Editing an antibody Fv against a DUF5615 domain-containing protein

The target is a DUF5615 domain-containing protein from Planctomycetota: MRTVIRFHLDENMPKAVAEGLRLRGRDVTTTNEVGLLGASDPEQLSFAHKNGRVIVTQDDDLLTLAAEGSEHSGIVFWTAKRAMGQLIKELDALCYELSAKDMLGQIRFL

The starting Fv, numbered sequentially along each chain, is: VH: QVQLVQSGAEMKKPGASVKVSCKASGYIFEDHLMHWVRQAPGQGLEWMGWIYPGIGIPNYAQKFQDWVTMTRDTSINTAYMELRLRSDDTAVYYCARAQGRLAFYTIFDWGQGTLVTVSS VL: DIQMTQSPSFLSASVGDRVTITCRASQGVSSFLAWYQQKPGKAPKLLIYAASKLQRGVPSRFGGSGSGTEFTLTISSLQPEDFATYYCQQIFRDPYTFGPGTKVEIK

Here is the predicted structure of the unmutated complex.
């Protein structure tokens, strides 16, 4: 059974990214909405993983945690060099091409 | 057009290190993963790792984790692969650029290769 | 690690023949598979990405198919310039492993 990718956006992500994904019918949580403002990077990563969500971030400390062995359900790192609309389109495309299972342990850059 | 121009051939002894350079042009260097791939004489291709030049974060194949260092200098659009050599590390070493798309890390462009010969 | 195999290891065929090369992954890689051509003394060249998409500038006689664990590269009408070694690569999960290669000779 193919499980559709769901996202968690950390506090550094613009609100418009969550809004754009939701307009496309994607399941998204944000740090603010789930009461994780002020939570540590390990807590953010653990929340996303426990809920089977791909975390979208601009914070390279999450990449360091993953390199050190922390489990995750997928990380998308946005450099902000690509336009926000392009990020939204690529995240949406990812859902058509991969399942949530395919994203386990994956790190992707945009 | 995209070009990846690598440093010249090297002859080394076991225990020495080699640092291969790969100068990129024709695209935004910081935006695309750079793979390193090697090929022993008469053998197939072996993936060594990649670096994301935008923030300088490498990802190494476990086999090379303790032996390789991948770096870059964004001021001159150049990636580097440094390897502490063993006698079986004779190979052609390639840098290779991926397209910067979330779903695809496919290698689109390859450098010309750098032969590193290890002899005692 | 995901093991990649290719068959055959070696083939000899005539100009105009249809050639099929098979690549198998030990685990599912979705459509995250590429095919490369390498001629002696040269760097590899991308032919097919995303299992089936033809790279710009690659002749239309090349085609790719498959998903999951089994993939094929087809050359519909072999030409003299197609003498090369062909590699598949999975780009699904690190290490991003290559198949061992298929060497194609023209009779």
């Amino acid at each position: 059974m193919r499980t559709v990718i769901r996202f968690h956006l950390d506090e550094n992500m613009p609100k418009a990214v969550a809004e754009g994904l939701r307009l496309r019918g994607r399941d998204v949580t944000t740090t603010n909405e789930v009461g994780l403002l002020g939570a540590s990077d390990p807590e953010q990563l653990s929340f996303a993983h426990k809920n089977g969500r791909v975390i979208v971030t601009q914070d390279d400390d999450l990449l360091t945690l993953a390199a050190e062995g922390s489990e995750h359900s997928g990380i998308v790192f946005w450099t902000a060099k690509r336009a926000m609309g392009q990020l939204i389109k690529e995240l949406d495309a990812l859902c058509y091409e991969l399942s949530a299972k395919d994203m386990l342990g994956q790190i992707r850059f945009l | 057009q995209v070009q990846l121009v690598q440093s010249g051939a090297e002859m080394k002894k076991p225990g020495a290190s080699v640092k291969v350079s790969c100068k990129a042009s024709g695209y935004i260097f910081e935006d695309h993963l750079m793979h390193w791939v090697r090929q022993a004489p008469g053998q197939g291709l072996e993936w060594m790792g990649w670096i994301y030049p935008g923030i300088g974060i490498p990802n190494y194949a476990q086999k090379f984790q303790d032996w390789v260092t991948m770096t870059r200098d964004t001021s001159i659009n150049t990636a580097y692969m440094e390897l502490r050599l063993r006698s079986d590390d004779t190979a052609v070493y390639y840098c290779a650029r991926a397209q910067g798309r979330l779903a695809f890390y496919t290698i689109f462009d390859w450098g010309q290769g750098t032969l590193v010969t290890v002899s005692s | 690690d995901i093991q990649m195999t290719q068959s055959p290891s070696f083939l000899s065929a005539s100009v105009g023949d249809r050639v099929t090369i098979t690549c198998r992954a030990s685990q599912g890689v979705s459509s995250f598979l590429a095919w490369y051509q390498q001629k002696p003394g040269k760097a590899p060249k991308l032919l097919i990405y995303a299992a089936s998409k033809l790279q710009r500038g690659v002749p239309s006689r090349f085609g790719g198919s498959g998903s999951g664990t089994e993939f094929t590269l087809t050359i519909s009408s072999l030409q003299p310039e197609d003498f090369a070694t062909y590699y598949c690569q999975q780009i699904f999960r690190d290490p991003y492993t290559f198949g061992p290669g298929t060497k194609v000779e023209i009779k």

All structures and binding changes here are computed predictions, not measurements.

Round 1 makes heavy W50→F/G100→R/L102→G, for a predicted gain over the starting reference. Heavy R100 forms a salt bridge to target E90 and rests against target L110 and the like-charged R82. Heavy G102 gives up the leucine's broad packing and its backbone hydrogen bond to target R108, while heavy F50 stays on target F109. The salt bridge may outweigh these costs, but the pose also shifts, so no single edit earns the credit. This design becomes the reference.

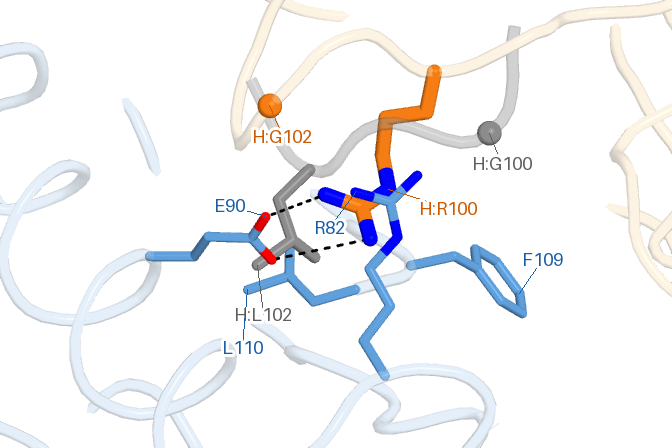
Heavy L102→G/G100→R near target R82, E90, F109 and L110, with the old binder laid onto the new pose, old side chains gray, new ones orange and target residues blue. Throughout, dashed lines are the polar contacts of just the one model drawn; a bond that most other predictions lack is treated as absent in the text.

Round 2 makes heavy F50→W/I55→V/I57→V/A103→I and is far superior by the score. Where alanine met only target E90, heavy I103 lies along E90, A93, L94 and E97, plausibly burying more of that target helix. Heavy W50 reaches target I107 as well as F109, and the smaller valines retain target D60 and L63. All four edits carry forward.

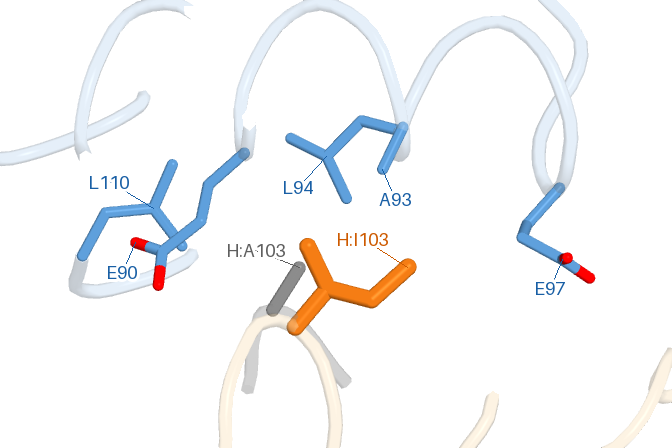
Heavy A103→I beside target E90, A93, L94 and E97.

Round 3 combines heavy L33→I/V57→I with light F92→Y/D94→E, for a large predicted loss. The old contacts persist, heavy I57 adds target T64, and light Y92 adds a hydrogen bond to target D102. The contacts do not explain the loss, and the reference stands.

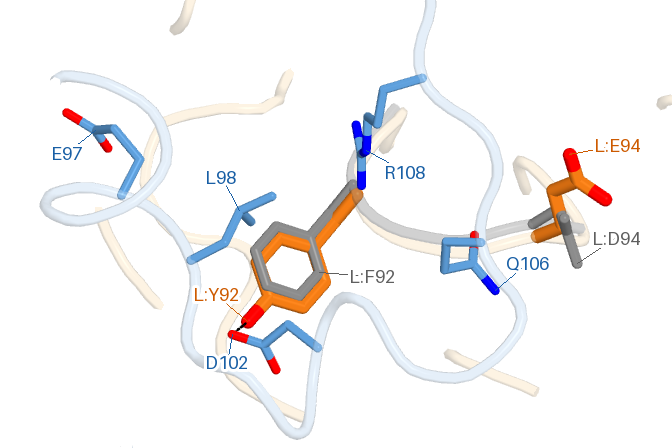
Light F92→Y/D94→E with target L98, D102, Q106 and R108.

Round 4, heavy V57→I/R100→Y, is strongly disfavored by the calculation. Heavy Y100 leans on target F109 but, being neutral, cannot keep the salt bridge to target E90. That is a likely cost, although heavy I57 also moves from target L63 to T64 and A67. Neither edit is kept.

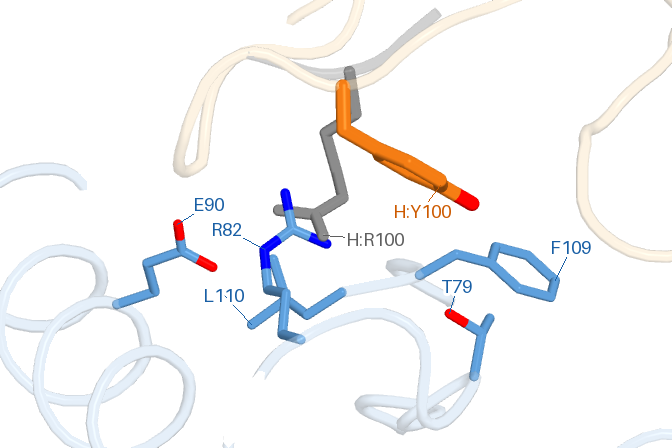
Heavy R100→Y among target R82, E90, F109 and L110.

Round 5 tries heavy L33→M/I103→L with light F32→Y/R93→Y, and the predicted effect is strongly negative. Both heavy positions keep their partners, while light Y32 only grazes target E97. Light R93 had bonded to the backbone of target D102 and L104, whereas tyrosine bonds only to D102. Arginine's ability to donate to several carbonyls may matter here. The edits are dropped.

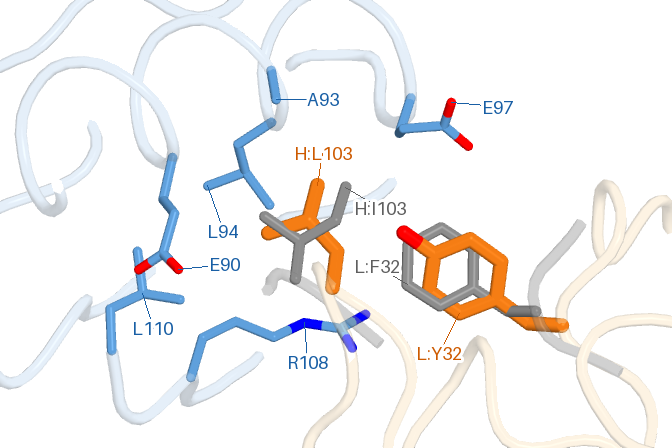
Heavy I103→L and light F32→Y with target E90, A93, L94, E97 and R108.

Round 6, light S30→H/D94→W, is expected to give a much weaker binder. Light H30 extends the serine's reach from target E97 to L98 and D102. Light W94, however, loses the backbone hydrogen bond to target Q106, and heavy W50 leaves target I107. The indole at light 94 may be too bulky beside this strand. The reference is unchanged.

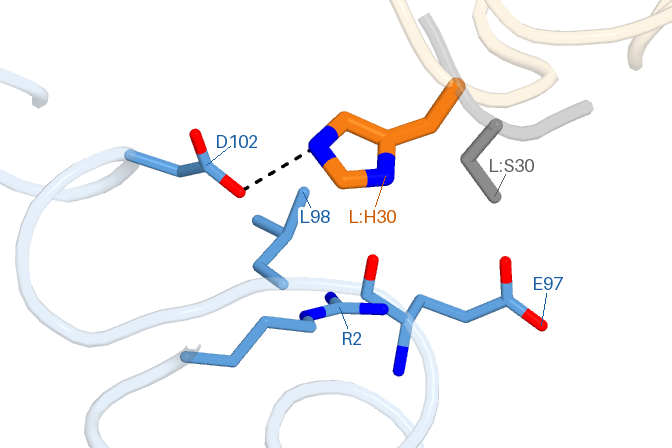
Light S30→H near target E97, L98 and D102.

Round 7 makes heavy D31→T/V55→I/G102→L with light F92→Y and is far inferior by the score. Heavy T31 stays on target K81, heavy I55 adds target L63, heavy L102 meets target E90, and light Y92 again bonds to target D102. Meanwhile heavy W50 loses target I107 and heavy V57 loses target L63, suggesting that added bulk displaces neighbors. Nothing carries forward.

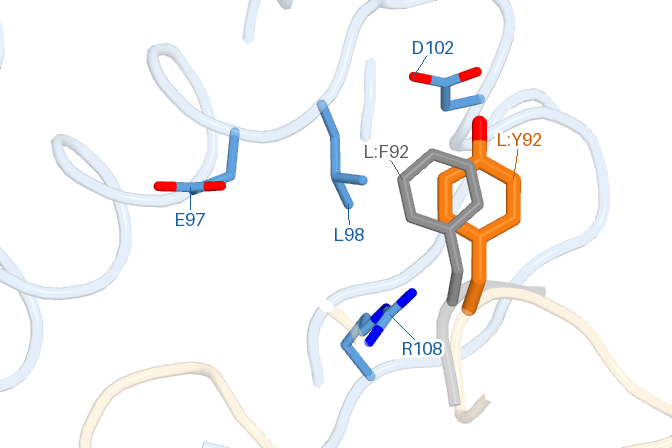
Light F92→Y with target E97, L98, D102 and R108.

Round 8 pairs heavy D31→K/Y52→N with light R93→Y/D94→S, giving a large predicted loss. The complex cannot be placed reliably, so the new contacts are unknown. Possible causes include setting a lysine beside target K81 and removing the heavy Y52 ring that covered target L63, F77 and F109. The reference stays.

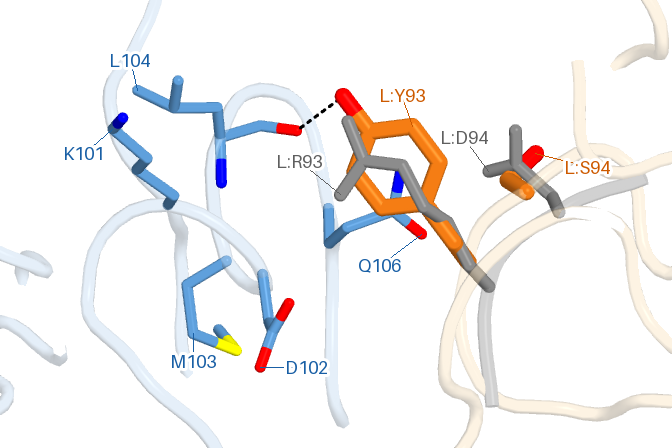
Light R93→Y/D94→S with target D102, L104 and Q106.

Round 9 tries heavy Y105→E with light F32→A/F92→N/D94→T, and the predicted effect is about neutral. Light A32 lets go of target E97, and light N92 loses packing against target L98 and D102 while keeping its backbone bond to target R108. Light T94 adds a hydrogen bond to target Q106, and heavy 105 remains at the margin of target F109. Gains and losses may cancel, or these rings may contribute little. The edits are not adopted.

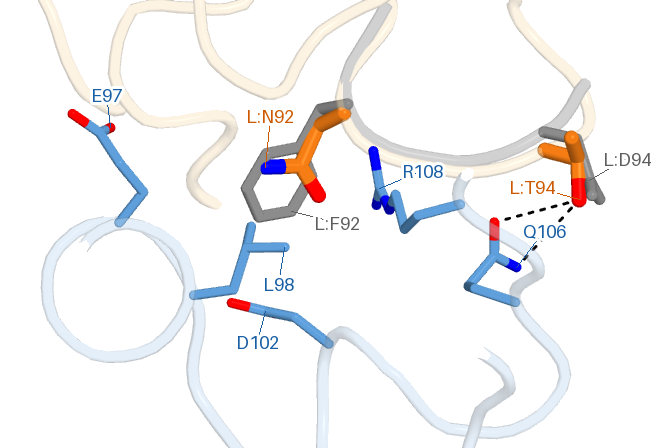
Light F92→N/D94→T near target L98, D102, Q106 and R108.

In round 10, heavy L33→R/Y105→H is strongly disfavored by the calculation. Both new residues touch target F109, and the histidine gains a bond to its backbone, but heavy W50 loses target I107. Replacing leucine with a charged group in this nonpolar patch probably carries a desolvation cost. Both edits are discarded.

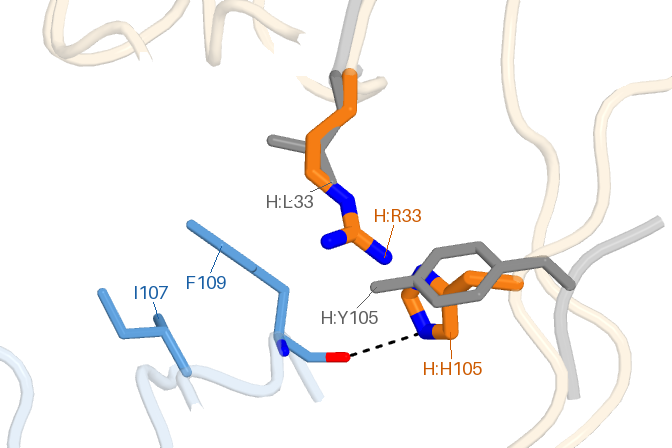
Heavy L33→R/Y105→H beside target I107 and F109.

Round 11, light I91→L/D94→T, is expected to give a stronger binder. Light L91 forms a backbone hydrogen bond to target R108, which the isoleucine only brushed, and light F32 now rests on that arginine too. Light T94 keeps the backbone bond to target Q106 and adds another, presumably through its hydroxyl. Together they appear to fasten the light chain more closely to the target strand. This design becomes the reference.

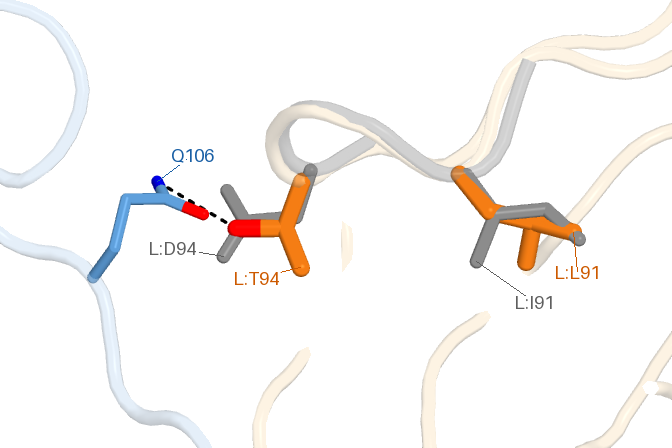
Light I91→L/D94→T with target Q106.

Round 12 makes light S30→D/F32→L, for a large predicted loss. Light D30 replaces a hydrogen bond to target E97 with a nearby like charge. Light L32 loses the ring's contacts with target E97, L98 and R108, and light L91 loses its backbone bond. Since removing that ring was tolerated in round 9, repulsion is a plausible contributor. The reference holds.

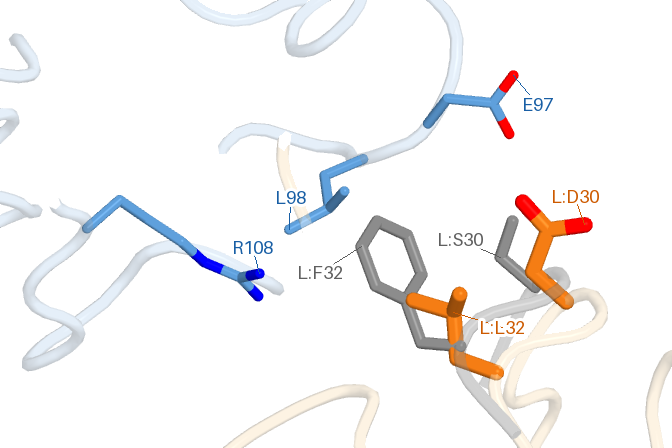
Light S30→D/F32→L near target E97, L98 and R108.

Round 13 combines heavy D31→L/P58→V/I103→L with light F32→L and is far inferior by the score. Heavy L31 still touches target K81 but forfeits the salt bridge that aspartate makes in the current reference. Light L32 again falls out of contact, and light S30 loses its bond to target E97. Contacts at heavy 58 and 103 are unchanged, so the lost polar pairs may matter more. None of the edits is retained.

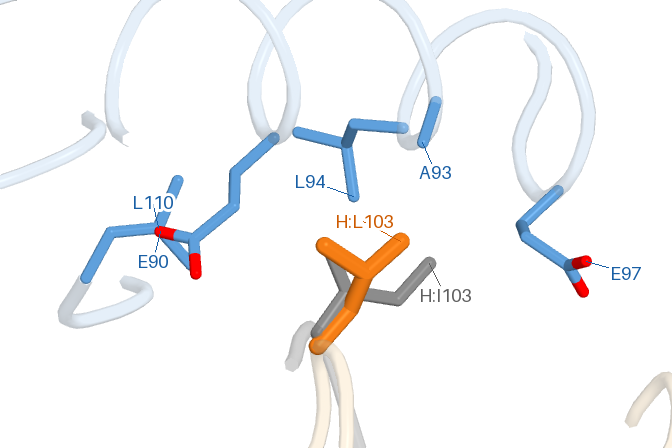
Heavy I103→L beside target E90, A93, L94 and E97.

Round 14 makes heavy R100→Q/G102→D with light R93→Y/T94→L, and the predicted effect is strongly negative. Target E90 loses its salt bridge and has an aspartate placed nearby, probably a poor electrostatic trade. Light Y93 gives up the bond to target L104, and light L94, lacking a hydroxyl, keeps only the backbone bond to target Q106. The reference remains.

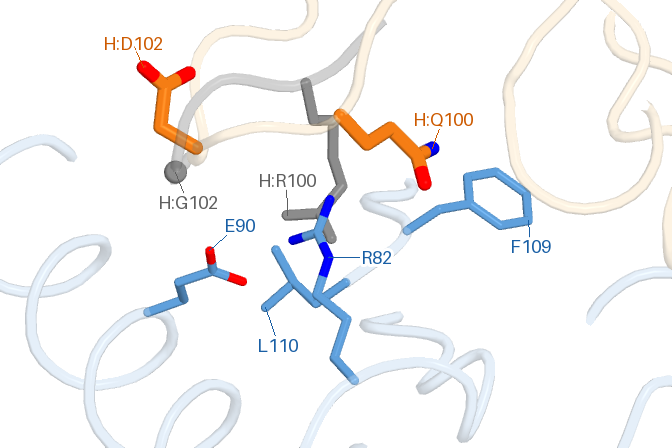
Heavy R100→Q/G102→D among target R82, E90, F109 and L110.

Round 15 tries heavy V55→Y/R100→V with light L91→D, for a predicted loss. Heavy V100 cannot pair with target E90, and light D91 loses the backbone bond to target R108. Heavy Y55 reaches target F77, but heavy Y52 loses both that residue and target L63, as though the rings compete for space. These edits are set aside.

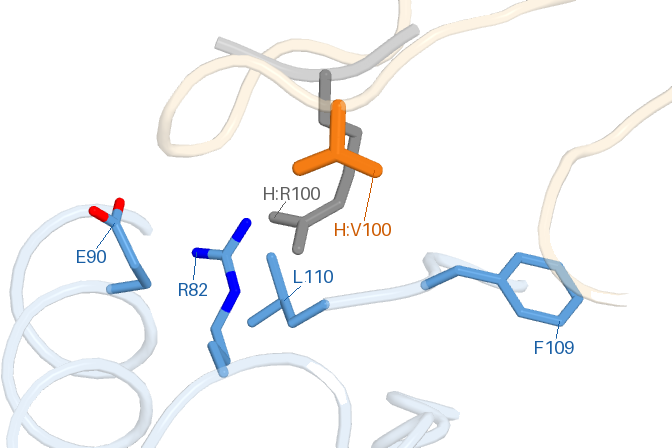
Heavy R100→V with target R82, E90, F109 and L110.

In round 16, heavy R100→Y/I103→M is disfavored by the calculation. The tyrosine lies against target R82 and F109, and the methionine keeps target A93, L94 and E97. Neither position now engages target E90, which may account for the result, along with the lost bond from light L91 to target R108. The reference is kept.

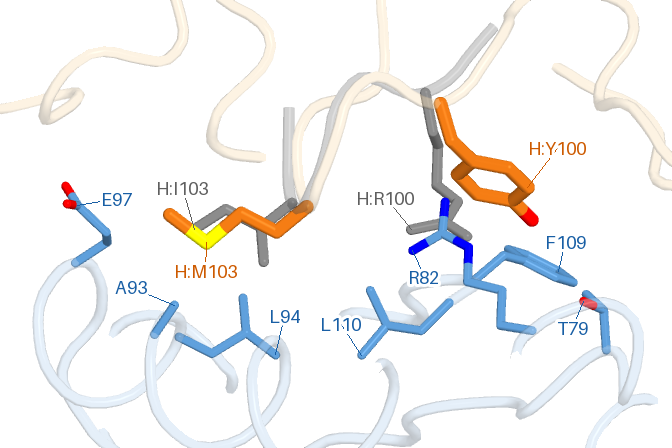
Heavy R100→Y/I103→M near target R82, A93, L94, E97 and F109.

Round 17, heavy L33→F/W50→Y/R100→Y, is expected to give a much weaker binder. Heavy F33 stays on target F109, but heavy Y50 only skims target I107 and F109. Heavy Y100 trades the salt bridge for contacts with target R108 and F109, while heavy Y52 slips off target L63 and F77. The new rings may crowd one another, and the edits are dropped.

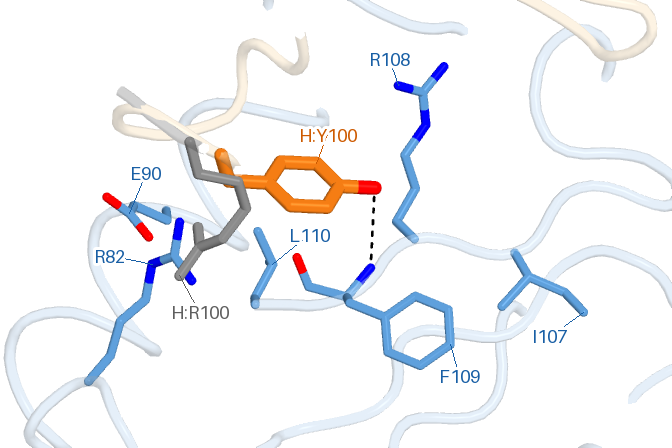
Heavy R100→Y among target R82, E90, I107, R108 and F109.

Round 18 joins heavy G102→R with light L91→I/F92→Y, for a large predicted loss. Heavy R102 comes near target E90 without forming a salt bridge. Light I91 loses the backbone bond to target R108, and heavy Y105 loses its bond to the target F109 backbone. The bond from light Y92 to target D102 apparently does not compensate, and the reference stands.

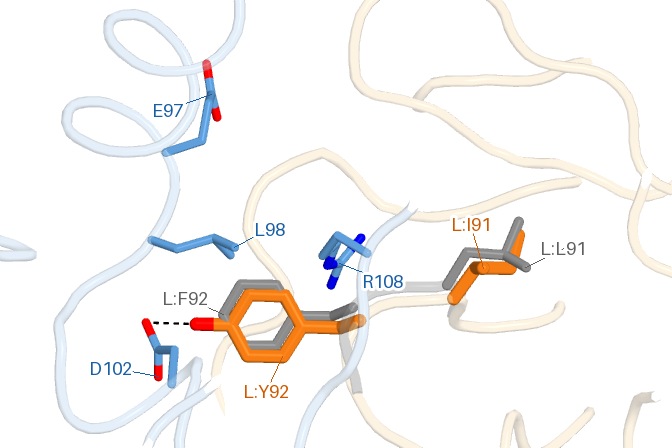
Light L91→I/F92→Y with target E97, L98, D102 and R108.

The best design is that of round 11, far superior to the start by the score and with a confidently predicted interface. It carries heavy I55→V/I57→V/G100→R/L102→G/A103→I and light I91→L/D94→T.

Its sequence is: VH: QVQLVQSGAEMKKPGASVKVSCKASGYIFEDHLMHWVRQAPGQGLEWMGWIYPGVGVPNYAQKFQDWVTMTRDTSINTAYMELRLRSDDTAVYYCARAQRRGIFYTIFDWGQGTLVTVSS VL: DIQMTQSPSFLSASVGDRVTITCRASQGVSSFLAWYQQKPGKAPKLLIYAASKLQRGVPSRFGGSGSGTEFTLTISSLQPEDFATYYCQQLFRTPYTFGPGTKVEIK

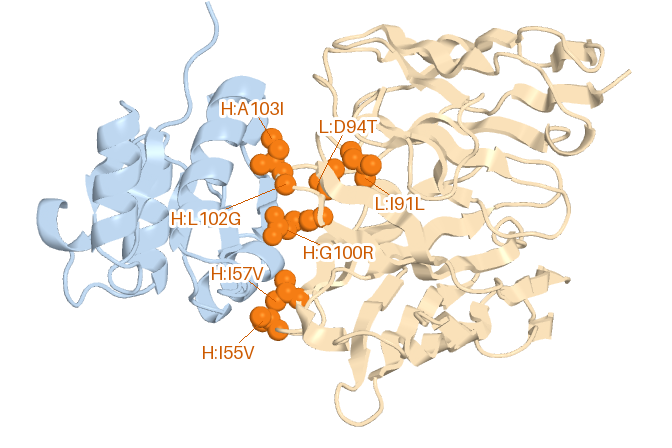
The whole final complex, with the target pale blue, the binder pale orange and side chains that differ from the start as orange spheres.

The predictions favor a binder that follows the target strand from Q106 to F109 with hydrogen bonds, supplied by the small hydroxyl side chain of light T94, the backbones of light L91, F92 and T94, and heavy Y105. Light R93 extends this network to the backbone of target D102 and L104. Nonpolar and aromatic side chains at heavy L33, W50 and Y52 surround target F109, with compact valines at heavy 55 and 57 beside target L63. Along the target helix from E90 to E97, the preference is for arginine at heavy 100, glycine at heavy 102, hydrophobic isoleucine at heavy 103 and a small hydrogen bond donor at light 30. An acid at heavy 31 complements target K81.

The predictions disfavor removing the charged partner of target E90, placing acids near target E90 or E97, and adding bulk at heavy 102 or light 94. Every design that replaces heavy L33, or puts tyrosine at light 92 or 93, also shows a large predicted loss, even when it forms a new hydrogen bond. Because the edits always come in groups, each of these single-position preferences is an inference.